# Nanobody mutations against the toxin CcdB

The target is the toxin CcdB from Betaproteobacteria.

Target sequence: MTQFDACVNPQPGSRQFIPCVLDVQSALTDQLGTRLVVPLSRVGVKQVRLPTKLCPVLEVVGEPLVLMPHLAAPMPVRLLKQPVGSLASRAAEITSAMDEVLSGF

Starting nanobody (VHH), numbered sequentially rather than by an antibody scheme: QLQLVESGGGLVQPGGSLRLSCAASGFTSSNLYDAWVRQPHGKGLEYIATINSAGDKTWYSDSVKGRFTISRDNAKNTLYLQMNSLKPEDTAMYYCARLDIEDDDIQSIYKGQGTQVTVSS

This is the structural model for those sequences.
Amino acid sequence: MTQFDACVNPQPGSRQFIPCVLDVQSALTDQLGTRLVVPLSRVGVKQVRLPTKLCPVLEVVGEPLVLMPHLAAPMPVRLLKQPVGSLASRAAEITSAMDEVLSGF
Amino acid sequence: QLQLVESGGGLVQPGGSLRLSCAASGFTSSNLYDAWVRQPHGKGLEYIATINSAGDKTWYSDSVKGRFTISRDNAKNTLYLQMNSLKPEDTAMYYCARLDIEDDDIQSIYKGQGTQVTVSS
């Protein structure tokens, strides 16, 4: 797993609505036994209004998923066994969304 | 004001078919993703399917793939779910949902009031 890799959600109970998690952890912390991951949620799961900048829609293997940076959580590296692709081409949007959570606008 | 209204639910025998409709009204953008979800009584929500605004890309949960078909008619602003080979496990309240992606400002997710589907012998 490297920064901006998407991986199959290891939690089977939530996988139908959150098929993937996104690794957002920088290379400076790669030696840690955990990765900071952000859920990538299927459309139509929540009744909310969100700023587009906070929760961009990203395609993972052609499927539109909603990034949920406010639900970021640490995950043991050993659970991140099934990478499905990289979102490094969208790094600026992802980083901006993470900054919005931290800065609060 | 945007409204989503589901219809077409009812009682059906195992192996039967139903077609659900979701009529959308109110002003919306053309940048949409529509979905069906369901909630069995006393249980959490289950994901069913998603369709893009053009109607040319679809996604399905494994539990319904091959049995259910999501579609849309943009001229009527209506979303459909064709359900075939129904099983008792498909018994649930069925909701349509819409992600409306307005320009760069707001994403809004809307859900209707639901339509009951009951599959029993």

All structures here are computed models, and all binding outcomes are predicted from them rather than measured.

## 1. What does D105G do to the starting design?

Prediction: D105G scores far above the starting design. Binder D105 forms a main-chain hydrogen bond with target T52, and glycine keeps it while adding further backbone bonding to that residue. Binder V37 and K111 also gain contact with target V45. Glycine's flexibility may let the loop settle more closely against T52. This design becomes the reference, the best so far and the base for further mutations.

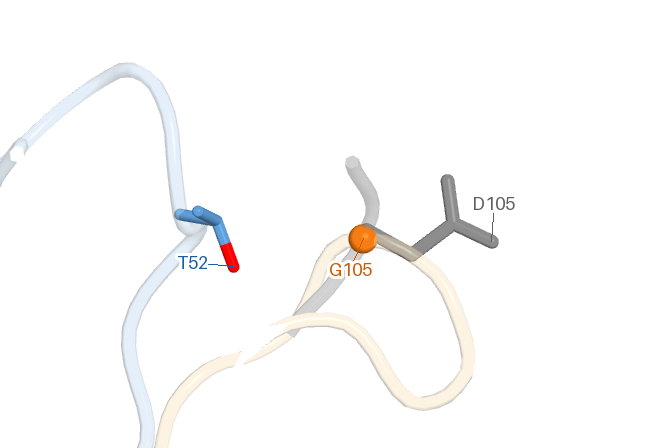
D105G beside target T52, with the old side chain in gray, the new residue in orange and the target in blue. Dashes in these pictures mark polar contacts in a single prediction; some don't hold up in repeat predictions, and the text doesn't count them.

## 2. How does I106Y/I109F compare with the reference?

Prediction: The effect is positive, and both mutations are carried forward. Binder I106 rests against target R49, whereas the broader tyrosine spans R49, L50 and P51 and makes a backbone hydrogen bond to T52. Binder F109 keeps the main-chain bond with target V48, but side-chain contact shifts from V48 to K46. Binder D104 gains a salt bridge to target R49, while binder S108 loses its hydrogen bond there. This design alone cannot assign the gain to either mutation.

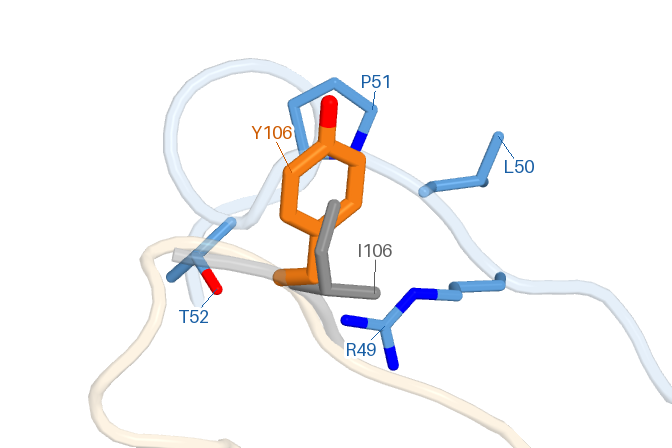
I106Y with target R49, L50, P51 and T52.

## 3. What happens with S108M?

Prediction: S108M is expected to hurt, so serine stays. Binder S108 only grazes target V48 and R49, while the longer methionine lies against both and reaches Q47. Elsewhere, binder Y33 loses target V57, and binder W59 and Y106 lose hydrogen bonds to target G62 and T52, respectively. Making room for methionine may disturb the fit of the wider interface.

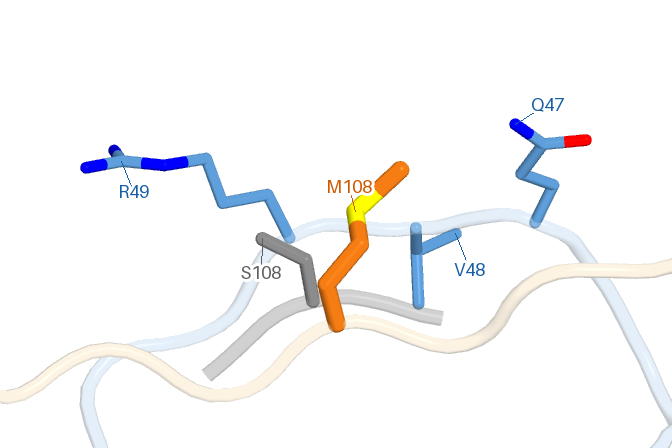
S108M with target Q47, V48 and R49.

## 4. How does T58S fare?

Prediction: T58S scores about level with the reference and is not kept. Neither threonine nor serine at binder position 58 has a lasting contact with the target, which may be why removing a methyl group matters little. Binder F109 gains contact with target V48, without evident benefit.

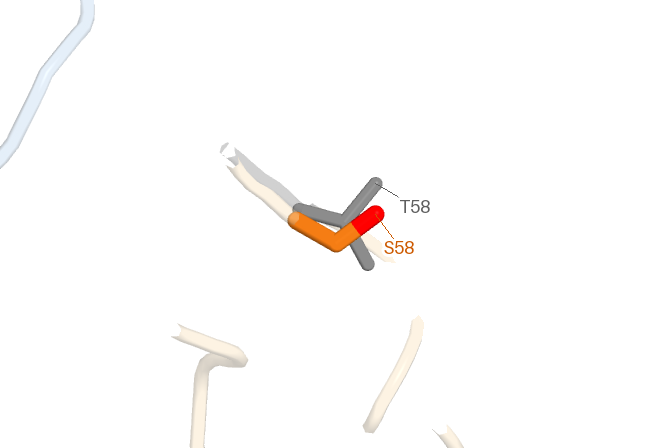
T58S, with no target residue near enough to be drawn.

## 5. What is the effect of R98W?

Prediction: The effect is strongly negative, and the reference stands. Binder R98 just brushes target V43, and tryptophan finds no steady partner. Binder Y33 loses target V57 and binder W59 loses its hydrogen bond to target G62, although binder G105 and F109 gain contacts. The direct contacts do not explain so large a drop. One possibility is that arginine supports the shape of the binding loop in a way a bulky, neutral ring cannot.

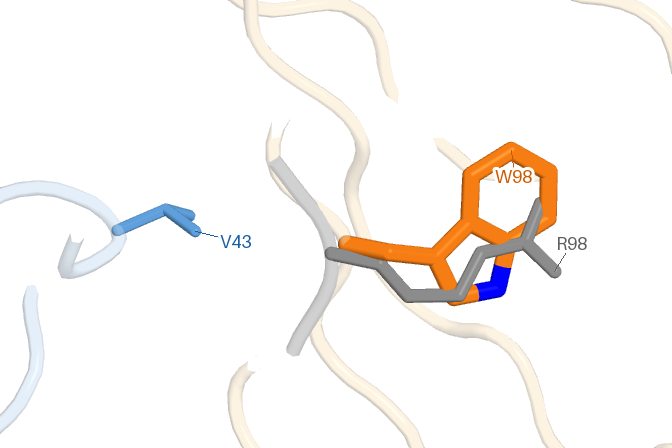
R98W with target V43.

## 6. Where does Y110W rank?

Prediction: Y110W makes no clear difference, so tyrosine remains. Binder Y110 only skims target Q47, and tryptophan has no persistent contact. Neighboring binder F109 loses its main-chain bond with target V48 but meets G44 and V45, amid other gains and losses. Position 110 appears peripheral enough to accept either aromatic residue.

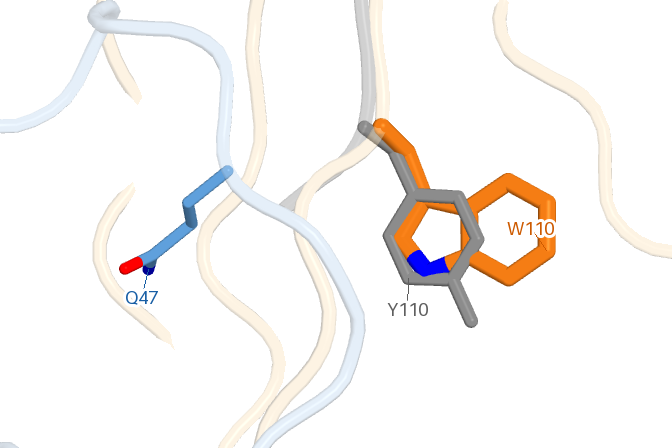
Y110W with target Q47.

## 7. What follows from L99D/F109Y?

Prediction: This design scores far below the reference, and neither mutation is kept. Binder L99 sits against target V43, which aspartate hardly reaches. At binder position 109, tyrosine gives up the contact with target K46 and the main-chain bond with V48, leaving only glancing contacts. A charge beside a nonpolar valine is plausibly costly, and the added hydroxyl may fit poorly, but the two effects cannot be separated here.

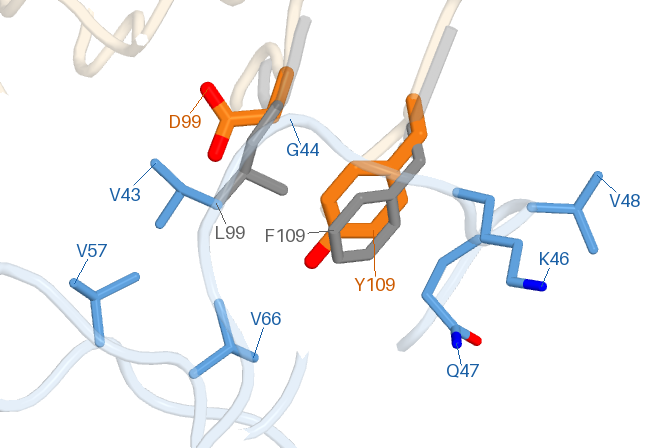
L99D/F109Y with target residues including V43, K46, V48 and V66.

## 8. What does Y106I do?

Prediction: Y106I is expected to hurt considerably, so tyrosine stays. Isoleucine at binder position 106 still meets target R49 and L50 and keeps the backbone bond to T52, but loses P51. The salt bridge from binder D104 to target R49 also goes, as do contacts from binder L45 and K111 to target V45. Isoleucine branches close to the backbone, which may suit this loop poorly. Since F109 is unchanged, this reversal suggests that tyrosine is important to the gain in design 2.

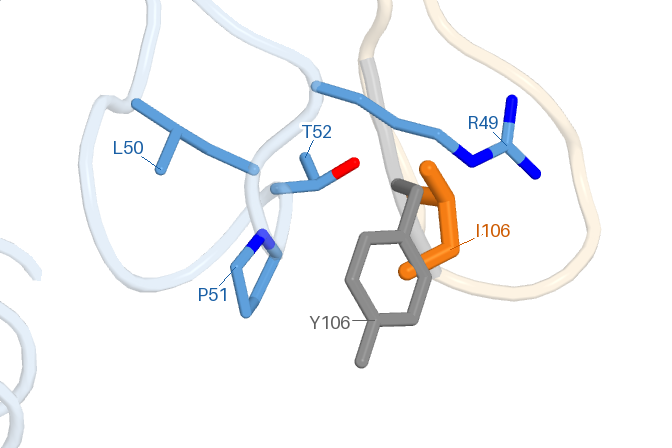
Y106I with target R49, L50, P51 and T52.

## 9. How does L99F compare?

Prediction: L99F scores below the reference and is set aside. Phenylalanine at binder position 99 trades leucine's contact with target V43 for V57 and V66. Binder F109 now meets target V43, while binder E102 loses its salt bridge to target R49 and binder K111 loses its backbone bond to target Q47. Being hydrophobic seems insufficient here, and leucine's size and shape probably match V43 better.

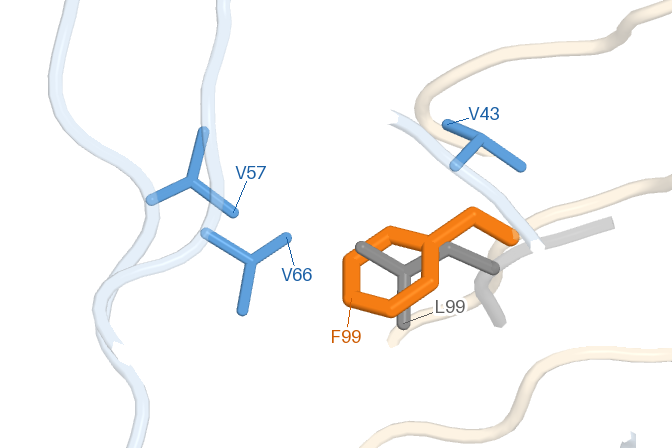
L99F with target V43, V57 and V66.

## 10. What comes of Q107A/F109T?

Prediction: The effect is negative, leaving the reference unchanged. Binder A107 keeps the main-chain bond with target L50, but lacks glutamine's contact with T52 and its hydrogen bond to the C55 backbone. Binder T109 keeps the main-chain bond with target V48 and exchanges nonpolar contact for hydrogen bonds to the K46 and V48 backbone. Losing glutamine's reach may outweigh these new bonds, though neither mutation is tested alone.

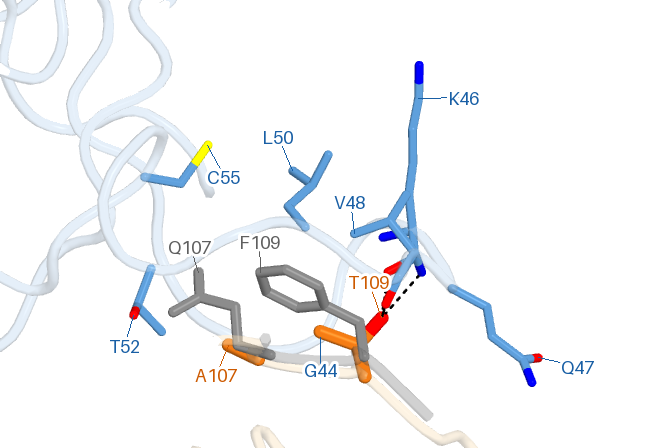
Q107A/F109T with target residues including K46, V48, L50, T52 and C55.

## 11. How does S108F fare?

Prediction: S108F scores far below the reference and is dropped. Phenylalanine at binder position 108 leans on target R49, which serine only grazes. However, binder F109 loses its main-chain bond with target V48, and binder L45 and K111 lose target V45. Position 108 lies between residues that pair with the target's strand, so a rigid ring here may strain that pairing.

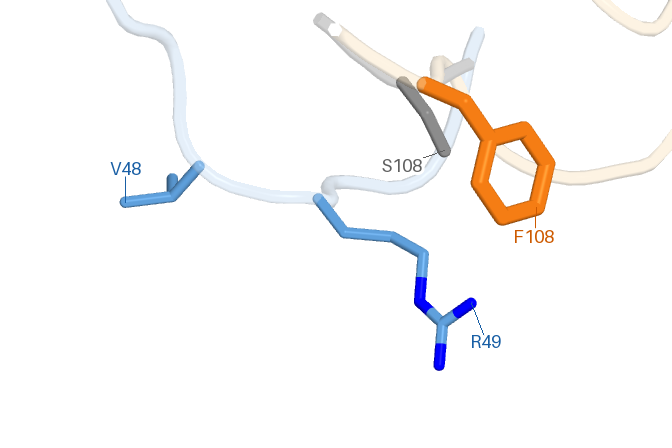
S108F with target V48 and R49.

## 12. What happens with Y106T/S108G?

Prediction: The pair is expected to hurt and is not carried forward. Binder T106 keeps the backbone bond to target T52, but offers a hydrogen bond to R49 in place of tyrosine's broad contact with R49, L50 and P51. Binder G108 scarcely meets target R49, and binder L45 and K111 again lose target V45. Branching at 106, a looser backbone at 108, or both could be responsible.

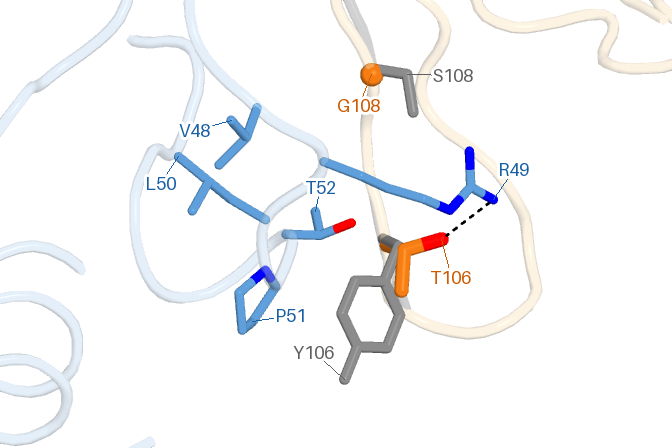
Y106T/S108G with target V48 through T52.

## 13. What is the effect of F109V?

Prediction: F109V scores above the reference and replaces it. Valine at binder position 109 retains phenylalanine's contact with target K46 and its main-chain bond with V48, and also nestles against Q47 and V48. Nearby, binder Q107 gains a hydrogen bond to target T52, and binder S108 now touches and hydrogen-bonds to target R49. Valine is compact and favors extended backbones, which may let this segment lie more snugly along the target's strand.

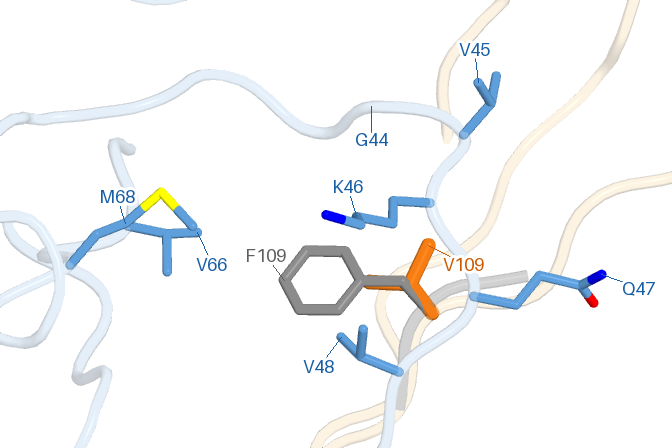
F109V with target G44 through V48, V66 and M68.

## 14. Where does A35V rank?

Prediction: A35V scores below the new reference, so alanine stays. Either residue at binder position 35 contacts target V43. With valine, binder Y33 also reaches that residue, but binder V37, L45 and K111 all lose target V45. The extra bulk may hold this target loop away from the nanobody's framework.

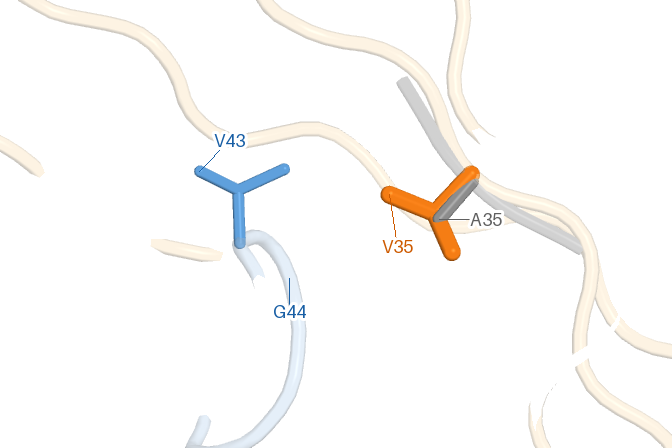
A35V with target V43 and G44.

## 15. What does Y106S do?

Prediction: The effect is strongly negative, and tyrosine is retained. Serine at binder position 106 preserves the backbone bond to target T52 but none of the ring's contacts with R49, L50 and P51. Binder Q107 also loses its hydrogen bond to target T52, and binder V37 and L45 lose target V45. Serine is probably too short to cover this stretch.

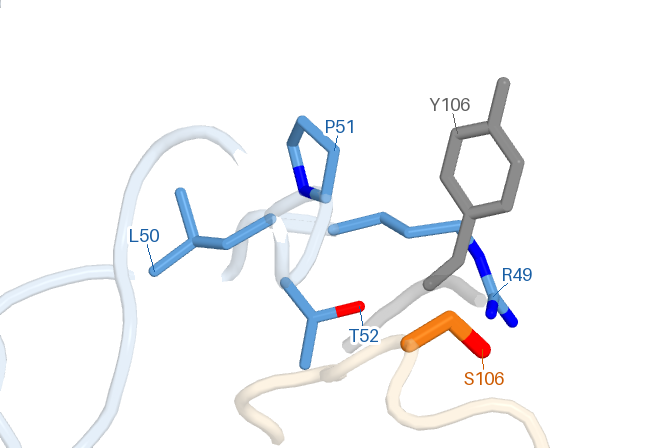
Y106S with target R49, L50, P51 and T52.

## 16. How does Y106N compare?

Prediction: Y106N roughly ties with the reference, which stays in place. Binder N106 loses target P51 but keeps contact with R49 and L50 and the backbone bond to T52. Among other shifts, binder V109 gains a main-chain bond with target Q47, while binder S108 loses its bond to target R49. An aromatic ring thus appears dispensable. Isoleucine makes the same direct contacts in design 8 yet fares much worse against its own reference, so those contacts alone do not explain the difference.

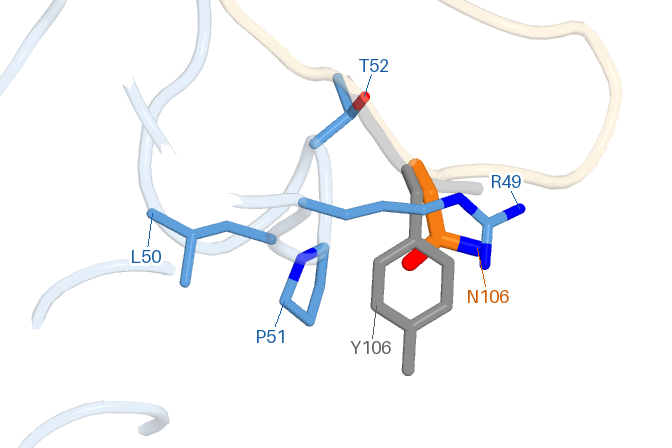
Y106N with target R49, L50, P51 and T52.

## 17. What follows from S108Y?

Prediction: S108Y is expected to hurt and is not adopted. Tyrosine at binder position 108 spreads over target Q47, V48 and R49 but gives up serine's hydrogen bond to R49. Binder Q107 and K111 also lose hydrogen bonds to target T52 and Q47, respectively. As with methionine and phenylalanine, added bulk seems to buy local contact at the expense of bonds elsewhere.

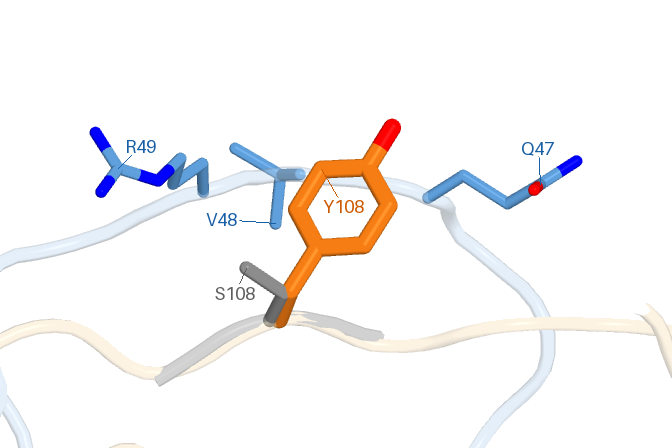
S108Y with target Q47, V48 and R49.

## Which design ranks highest overall?

Design 13 does. It carries D105G/I106Y/I109V relative to the starting design, scores far above it, and has a confidently modeled interface.

Final sequence: QLQLVESGGGLVQPGGSLRLSCAASGFTSSNLYDAWVRQPHGKGLEYIATINSAGDKTWYSDSVKGRFTISRDNAKNTLYLQMNSLKPEDTAMYYCARLDIEDDGYQSVYKGQGTQVTVSS

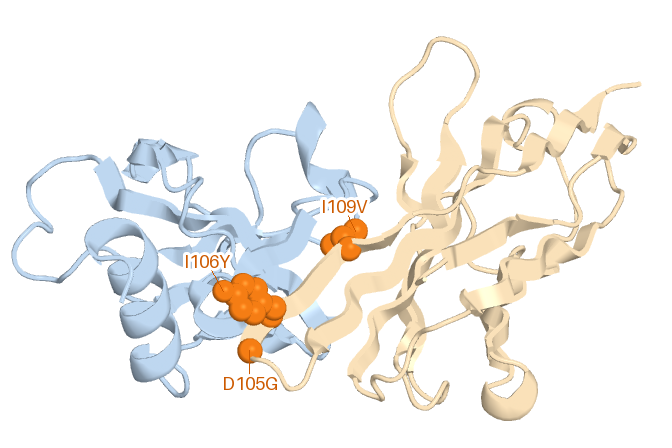
The whole final complex, with the target in pale blue, the binder in pale orange and the side chains that differ from the start as orange spheres.

## What does this target want from a binder?

The predictions favor a binder loop that runs along target K46 to T52, held by main-chain bonds from binder G105, Q107 and V109 to target T52, L50 and V48, respectively. Within the binder loop, they prefer glycine to aspartate at 105 and compact valine to phenylalanine at 109. Position 106 does best with tyrosine or asparagine, and small, polar serine suits 108. Glutamine at 107 reaches the backbone of target C55, while acidic binder E102 and D104 pair with target R49, though none of these three is mutated alone.

The models also favor a closely fitted nonpolar surface, with binder A35 and L99 against target V43, and binder V37 and L45 against target F17 and V45. Aromatic binder Y33, Y47 and W59 extend the interface, with no alternatives tested.

Binder positions 58 and 110 tolerate the conservative mutations tried. The predictions disfavor bulky residues at 108, isoleucine or serine at 106, valine at 35, phenylalanine at 99, tryptophan at 98 and the combination L99D/F109Y. A larger side chain often adds contacts of its own while costing others, so the predicted fit of the whole interface is the better guide.